Design review of a minibinder against an SLH domain-containing protein

The target was an SLH domain-containing protein from Bacillales, or possibly one domain of it.

Target sequence: MKATRKLLAFSTFALLTLSMAQQGFAASAPFTDLQNVAAKDKIMALQQQGILRGVDDHRFMPDATITAAQGIQLIVSAFRLNIDNIRFIKEPKATDYFAKADNDAWYSNVLIIAANNGLDLPADLEPEQIWTKEQFIHQLMLAMETHYDLPMIKIAPRDFADLEQLNPSYQGTIQRALVLGIAKLDDGQKMHPRDAITRQEAAEIIYNALEYVKAHPGPAESTPAK

Starting binder sequence: GELLKRIIDILEPIKAKLQKKIEGYLKKIKETKDKLDANADDPDGEESKKLRKRVAELKAGIAEVFWPFIALDKIINKLSYKYQMLVRRSQ

Structure prediction before any mutation:
């Protein structure tokens, strides 16, 4: 056995972990892969609020896509959705709402919560399918608008270059997201509704939705504490 | 209950009619853009100018029906959630 080479491999691993330990505790994110991510401050804020986590202690993976189950988890976490005030005749299962769900998977409780909180998820949902931008934004806007008493504003449609690619059933939610600044067009004035959404895109959209909600408290939510 | 379901049942067909109009405009926009792309070798010509004007007119047509559709979509979504919760409490 070559103990010297095992020591070198272990020392290299220890040097990498030591470098991460030198990151600032108050001013910088623990993730090492956000250097060129414009939304890194938004991602760090959501992590500090407990709304999102990295793939491990050191990586966020900002360019990775998300599954439907992962997108639903983000939405449930962001708006703190729950089923605490619902009394069921029997314990609910994810397959009561989604035939293709796995009741033993990590996401099973999250799907039950989503099904009872105003999202428009199809009964044939594939929880591990890759989600598109339009799918994520649509469900996010439904959750937000269901759970917060937000103003009804008169909007004109946002013109964007790839409007005809949008699923017609998502027109209402997508246009509201664009007008409210929750979702944005790229430099080419495209929304890319059919593209797989990335983790950084989902995080930025969640952050913008939460900031919008904070800026528009309803009458019941604005009752001041003495 | 039953009143909330009746309201939803009245509003859904109105939204569906507006959605169908929007879909019709989007189909025509796609067809017009395909013609514009087929004329890409003469982008400053009169045919390309007509096709771009046609796209702008079709987008203006969407704008005429868009606010009622947006408002109904949001209202129906919220009412449908309330109805769903009432039905579940009665189970």
């Amino acid at each position: 056995m070559k103990a010297t080479r095992k020591l070198l491999a272990f020392s290299t691993f220890a040097l990498l972990t030591l470098s991460m330990a030198q990151q600032g505790f108050a001013a910088s994110a623990p993730f090492t892969d956000l250097q060129n991510v414009a939304a890194k401050d938004k991602i760090m804020a959501l992590q500090q609020q407990g709304i999102l986590r990295g793939v491990d202690d050191h990586r966020f993976m900002p360019d990775a896509t998300i599954t439907a189950a992962q997108g639903i988890q983000l939405i449930v976490s962001a708006f703190r959705l729950n089923i605490d005030n619902i009394r069921f005749i029997k314990e609910p299962k994810a397959t009561d709402y989604f035939a293709k769900a796995d009741n033993d998977a990590w996401y099973s409780n999250v799907l039950i919560i989503a099904a009872n909180n105003g999202l428009d998820l199809p009964a044939d949902l594939e929880p591990e399918q890759i989600w598109t931008k339009e799918q994520f934004i649509h469900q996010l806007m439904l959750a937000m608008e269901t759970h917060y008493d937000l103003p009804m504003i008169k909007i004109a449609p946002r013109d964007f270059a790839d409007l005809e690619q949008l699923n017609p059933s998502y027109q209402g939610t997508i246009q509201r997201a664009l007008v409210l600044g929750i979702a944005k067009l790229d430099d080419g004035q495209k929304m890319h509704p059919r593209d797989a959404i990335t983790r950084q895109e989902a995080a930025e959209i969640i952050y913008n939705a939460l900031e919008y909600v904070k800026a528009h408290p309803g009458p019941a939510e604005s009752t001041p504490a003495k | 209950g039953e009143l909330l379901k009746r309201i939803i049942d009245i509003l859904e067909p109105i939204k569906a009619k507006l959605q169908k109009k929007i879909e019709g405009y989007l189909k025509k926009i796609k067809e017009t853009k395909d013609k514009l792309d087929a004329n890409a070798d003469d982008p400053d010509g009169e045919e390309s100018k007509k096709l771009r004007k046609r796209v702008a007119e079709l987008k203006a047509g969407i704008a005429e029906v868009f606010w009622p559709f947006i408002a109904l979509d949001k209202i129906i979504n919220k009412l449908s959630y309330k109805y769903q919760m009432l039905v579940r409490r009665s189970q």

All structures and binding effects here were computed rather than measured, and they may be mistaken.

Trial 1 applied Y81L+R88E to the binder's second helix, with the starting design as the template, meaning the best design so far. This sequence was predicted to bind more loosely. Leu81 stayed against target Asn117, Gly118 and Thr146 but fell short of His147, while Glu88 lay against target Tyr97 without the arginine's hydrogen bond to Asn116. Elsewhere, binder Lys33 switched its salt bridge from target Glu164 to Asp159. Neither mutation could be blamed individually.

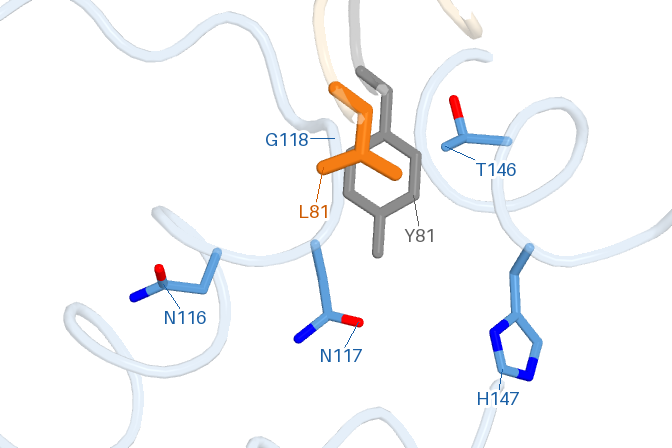
Y81L beside target Asn117, Gly118, Thr146 and His147, with the old side chain in gray, the new one in orange and target residues in blue. These views use one predicted model apiece and draw its polar contacts as dashes; some don't hold up in repeat predictions, and the text doesn't count them.

In trial 2, the verdict on I70Y+D73Y, also in the second helix, was essentially unchanged predicted binding. Binder Tyr70 hydrogen-bonded to target Glu145, and Tyr73 to target Asp120 and His138. However, the backbone hydrogen bond and salt bridge that these positions had made with target Arg176 disappeared. The gains may have offset the losses, and the template was kept.

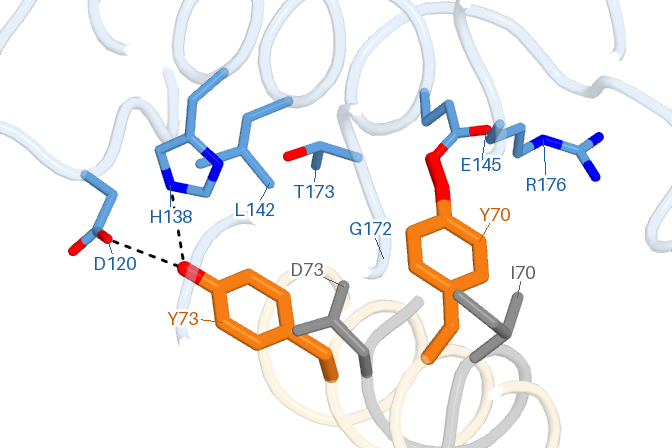
I70Y+D73Y with target Asp120, His138, Glu145 and Arg176.

Trial 3 compared Y81I with the template, and its modelled binding was judged about equivalent. Isoleucine touched target Gly118 and Leu142, giving up Asn117, Thr146 and His147, and binder Arg88 lost its hydrogen bond to target Asn116. Losing the His147 and Asn116 contacts was therefore probably not enough to explain trial 1. Tyr81 stayed in the template.

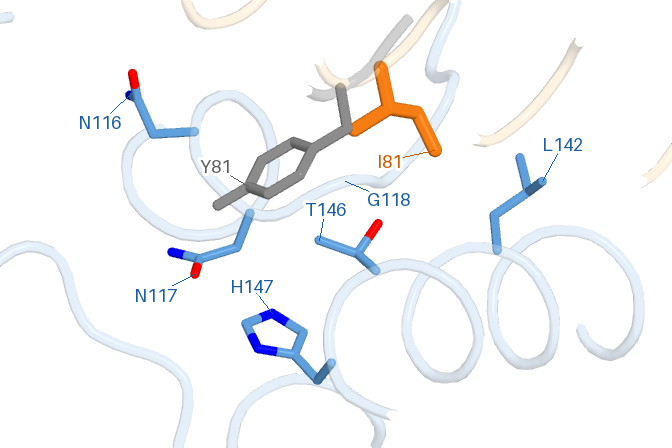
Y81I among target Asn117, Gly118, Leu142, Thr146 and His147.

The sequence containing I62V, in trial 4, was predicted to bind about as tightly as the template. Ile62, in the binder's second helix, had only grazed target Leu163, and the shorter valine made no lasting contact. There was apparently little to lose here, and the mutation was not retained.

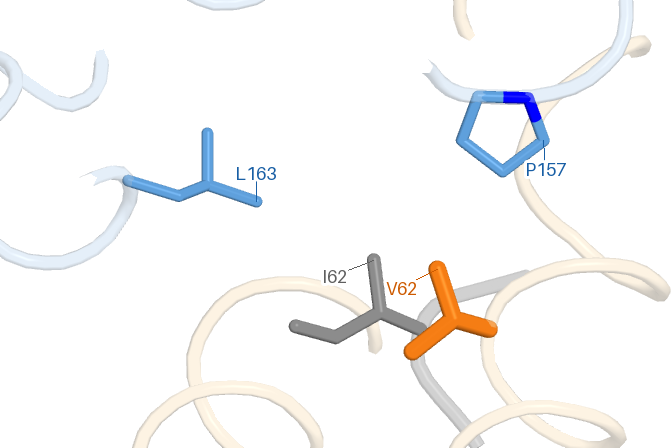
I62V near target Pro157 and Leu163.

For K78N, in trial 5, the computed verdict was no real change in binding. From the second helix, binder Lys78 had hydrogen-bonded to the target backbone at Glu145 and Tyr148, whereas asparagine only brushed Glu145 and Thr146. Bonds from a flexible lysine compete with water, which may explain their small net value. The template stood.

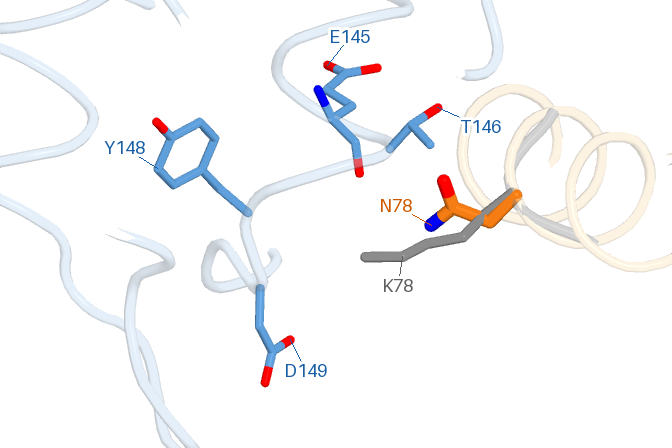
K78N alongside target Glu145, Thr146, Tyr148 and Asp149.

Trial 6 set Q91M against the template, and predicted binding came out much the same. The binder's terminal glutamine had been in marginal contact with target Ile89, and methionine found no stable partner. This loop position seemed too peripheral for a hydrophobic side chain to help, and glutamine remained.

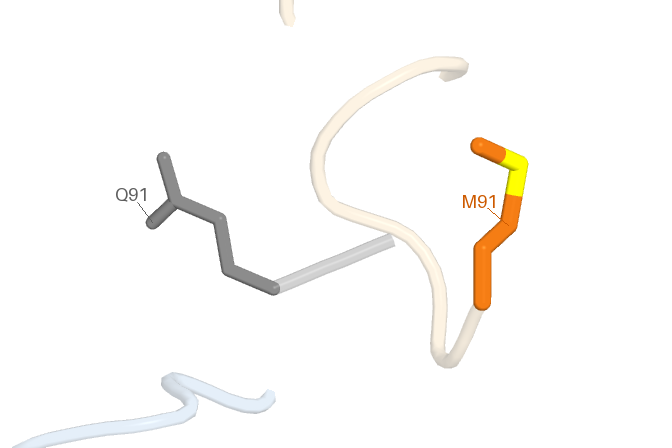
Q91M with the old binder overlaid on the new pose and no target residue near enough to draw.

In trial 7, the sequence containing K78H was expected to bind with roughly unchanged tightness. Histidine scarcely reached target Glu145 and, like asparagine, lacked the lysine's hydrogen bonds to the target backbone. Together the two variants suggested that those bonds were dispensable, although neither displaced the template.

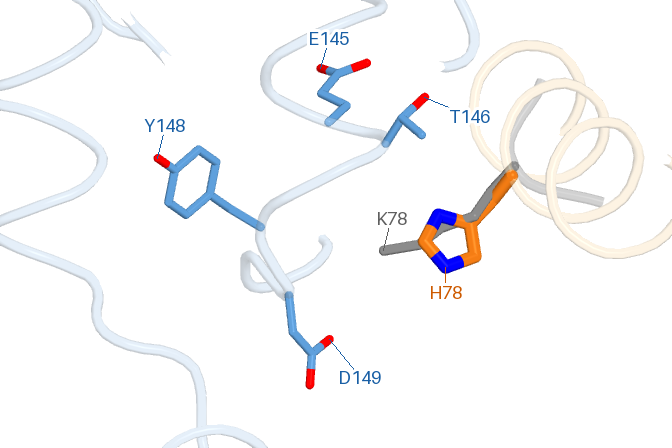
K78H alongside target Glu145, Thr146, Tyr148 and Asp149.

The verdict on W67I, in trial 8, was greatly improved predicted binding. Trp67, in the binder's second helix, had spread across target Met152, Ile153, Lys154 and Ile155, while isoleucine rested against Pro157. New hydrogen bonds ran from binder Gln19 and Lys59 to the target backbone at Pro168 and Phe160, respectively, and binder Ile62 settled against target Leu163. The bulky indole may have kept the helices from seating well, despite its broad contact with the loop. This variant became the template.

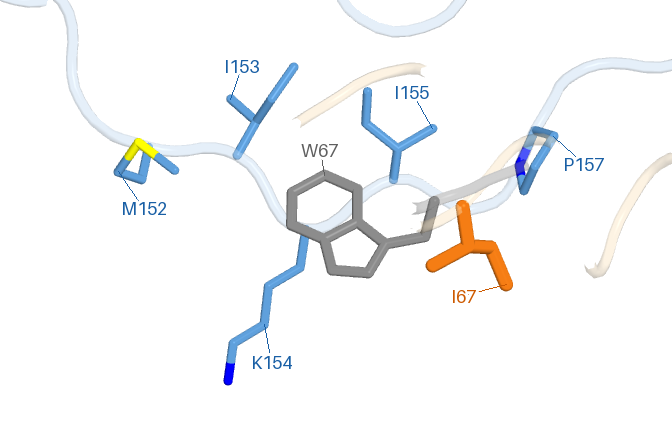
W67I beside target Met152, Ile153, Lys154, Ile155 and Pro157.

Trial 9 weighed L26Q against the new template, and its modelled binding was judged better. In the binder's first helix, Leu26 had leaned on target Leu163 and Glu164. Glutamine stayed against Glu164 and hydrogen-bonded to target Gln171 and to the backbone of Glu164 and Leu166. An amide can both donate and accept hydrogen bonds, so it probably satisfied polar groups that leucine could only cover. L26Q joined W67I in the template.

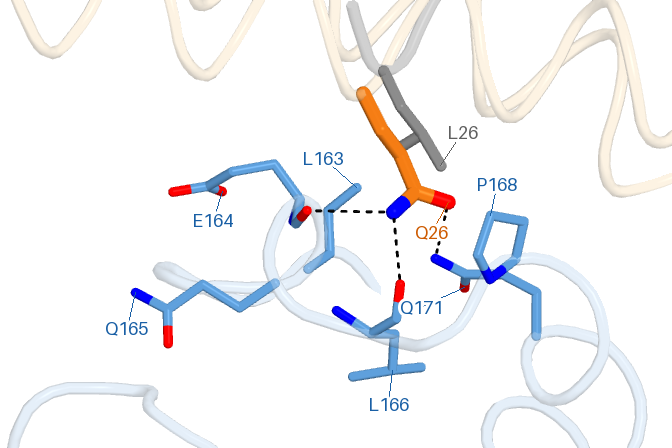
L26Q with target Leu163, Glu164, Leu166 and Gln171.

The sequence containing K74Y, in trial 10, bound with much the same tightness in the prediction. Lysine and tyrosine at this second-helix position both lay against target Glu145 and Arg176. Covering that surface seemed not to require a positive charge, and the ring offered no clear advantage. Lys74 was kept.

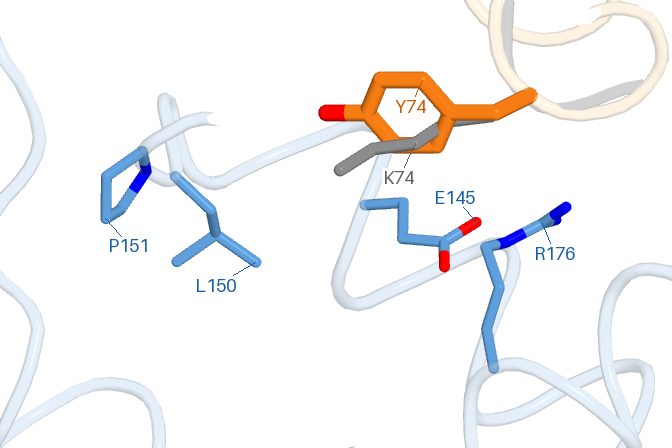
K74Y near target Glu145, Leu150, Pro151 and Arg176.

In trial 11, the verdict on the second-helix pair D73E+Q84K was reduced predicted binding. Binder Glu73 preserved the salt bridge to target Arg176 and the contact with Gly172, while position 84 lost only a glancing contact with target Ala115. These local contacts did not explain the result. Farther away, binder Gln26 lost its hydrogen bonds to target Glu164 and Gln171 and bonded to the Leu163 backbone instead. That rearrangement may have contributed, but it could not be assigned to either mutation, and both were dropped.

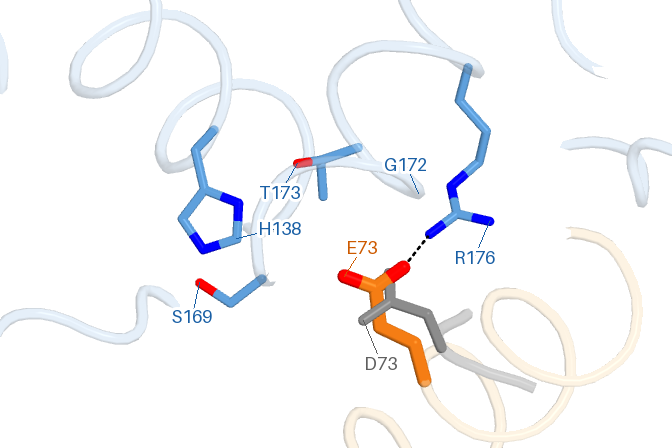
D73E with target His138, Gly172, Thr173 and Arg176.

Trial 12 compared Y81T with the template, and its computed binding was judged worse. Threonine retained target Gly118 and Thr146 but no longer reached Asn117 or His147. Hydrogen bonds from binder Gln26 to target Gln171 and from binder Lys78 to the target Glu145 backbone also vanished. Since isoleucine had been tolerated on an earlier template, the likely problem was less the missing ring than a side chain too small or polar to cover this patch.

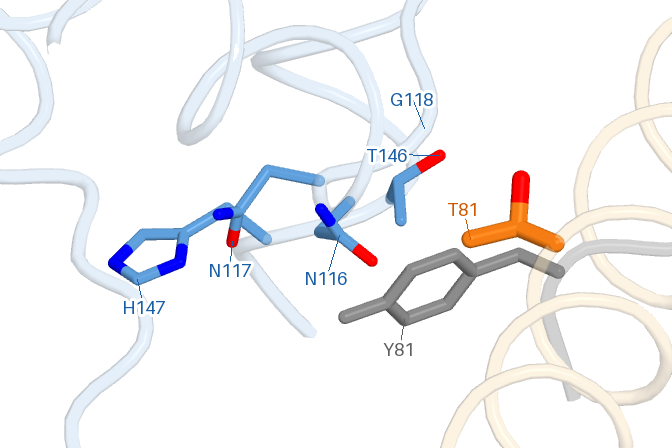
Y81T beside target Asn117, Gly118, Thr146 and His147.

In trial 13, the sequence containing E23V+Y81T was predicted to bind more loosely. Val23, in the binder's first helix, touched target Pro168 as glutamate had. Binder Thr81 was left with only target Gly118, hydrogen-bonding to its backbone. The binder also shifted on the target, and its Gln26 lost hold of target Glu164. Y81T had already been unfavorable alone, so the result said little against valine. Neither mutation was carried forward.

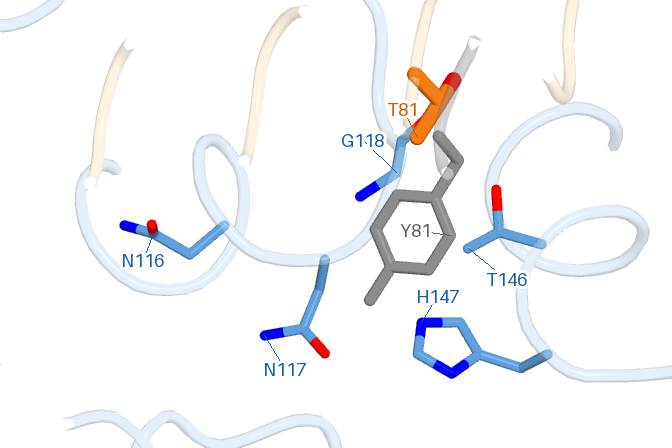
Y81T in the E23V+Y81T variant, with target Asn117, Gly118, Thr146 and His147.

For E23K, in trial 14, the modelled verdict was essentially unchanged binding. Lysine met target Pro168 just as glutamate had. Tolerance of a charge reversal suggested that the contact relied on the hydrocarbon stem common to both side chains. The template kept Glu23.

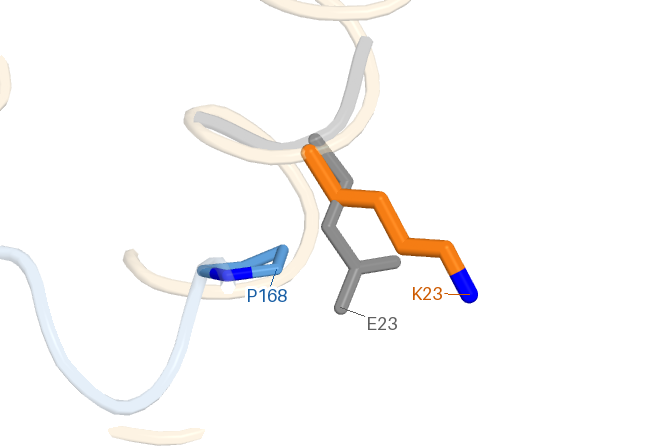
E23K next to target Pro168.

Trial 15 set Q19L+F66L against the template, and predicted binding was judged better. In the first helix, binder Leu19 kept the contact with target Pro168 and gave up Ser169. In the second, binder Leu66 stayed against target Pro157 and Gln171 but left Gln175. No new contact accounted for the gain, although leucine may have fitted the nonpolar proline rings more comfortably. Neither mutation was tried alone, so the credit belonged to the pair, and both entered the template.

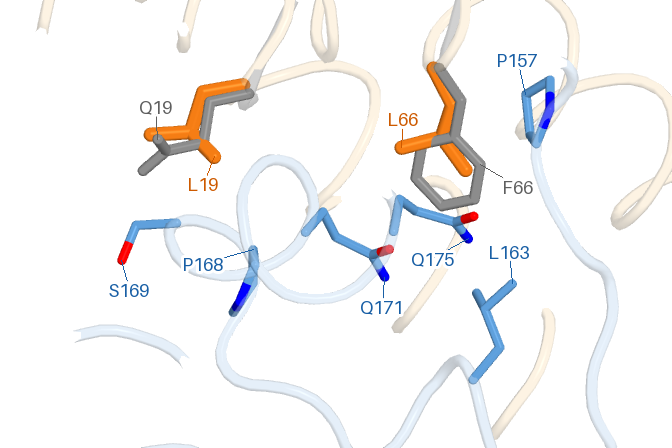
Q19L+F66L with target Pro157, Pro168, Ser169, Gln171 and Gln175.

The sequence containing I29K, in trial 16, was predicted to bind far more loosely. Ile29, in the binder's first helix, had rested against target Glu164, whereas lysine formed a salt bridge with Asp159. Binder Gln26 lost its contact and backbone hydrogen bond with target Glu164, and binder Ile22 came away from target Pro168. The new charge pair apparently could not make up for a poorly seated first helix. Ile29 was retained.

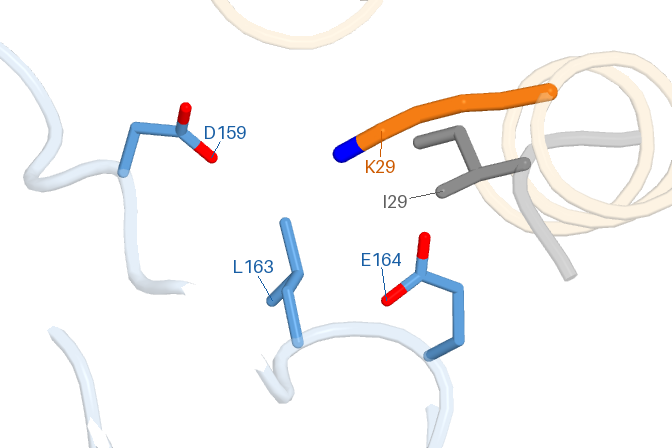
I29K near target Asp159, Leu163 and Glu164.

In trial 17, the verdict on I70V was little change in predicted binding. Valine no longer reached target Pro157, but it kept the contacts with Ile155, Gln175 and Arg176, including the backbone hydrogen bond to Arg176. Isoleucine's extra carbon seemed to contribute little, and the template was left as it was.

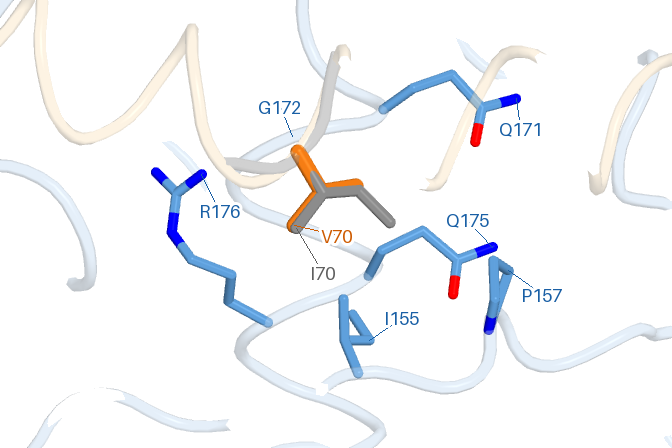
I70V among target Ile155, Pro157, Gln175 and Arg176.

The best design overall was the variant from trial 15, which carried Q19L+L26Q+F66L+W67I relative to the start. Its predicted binding was far better than that of the starting design, and its interface was modelled with confidence.

Final binder sequence: GELLKRIIDILEPIKAKLLKKIEGYQKKIKETKDKLDANADDPDGEESKKLRKRVAELKAGIAEVLIPFIALDKIINKLSYKYQMLVRRSQ

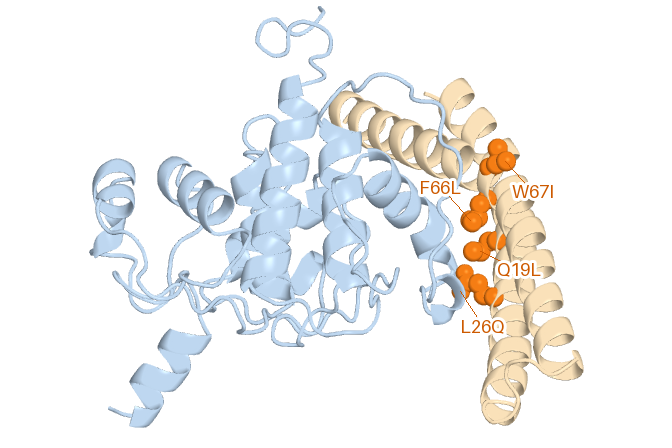
The whole final complex, with the target in pale blue, the binder in pale orange and side chains that differ from the start as orange spheres.

Taken together, the predictions favored a binder whose helices sat closely along the target from Pro157 to Arg176. The clearest preference was at binder position 67, where a compact isoleucine facing target Pro157 did much better than tryptophan. Leucines at binder positions 19 and 66, facing target Pro168 and Pro157, were favored as a pair. Position 26 called for different chemistry, a glutamine able to hydrogen-bond to target Gln171 and the backbone of Glu164 and Leu166. A nonpolar isoleucine at position 29 appeared to support that arrangement.

Farther along the second helix, position 70 accepted isoleucine or valine, and position 81 appeared to need a sizeable, largely hydrophobic side chain, such as tyrosine or isoleucine, over target Gly118. The final model also held salt bridges from binder Lys33, Lys59 and Asp73 to target Glu164, Asp159 and Arg176, respectively, although no trial isolated their value. Binder positions 23, 62, 74, 78 and 91 tolerated the single mutations tried without clear benefit.

The predictions argued against tryptophan at binder position 67, lysine at 29 and threonine at 81, and against the combinations Y81L+R88E and D73E+Q84K. They favored side chains that let both helices stay seated on the target over those that offered a broader contact or an extra salt bridge at their neighbors' expense.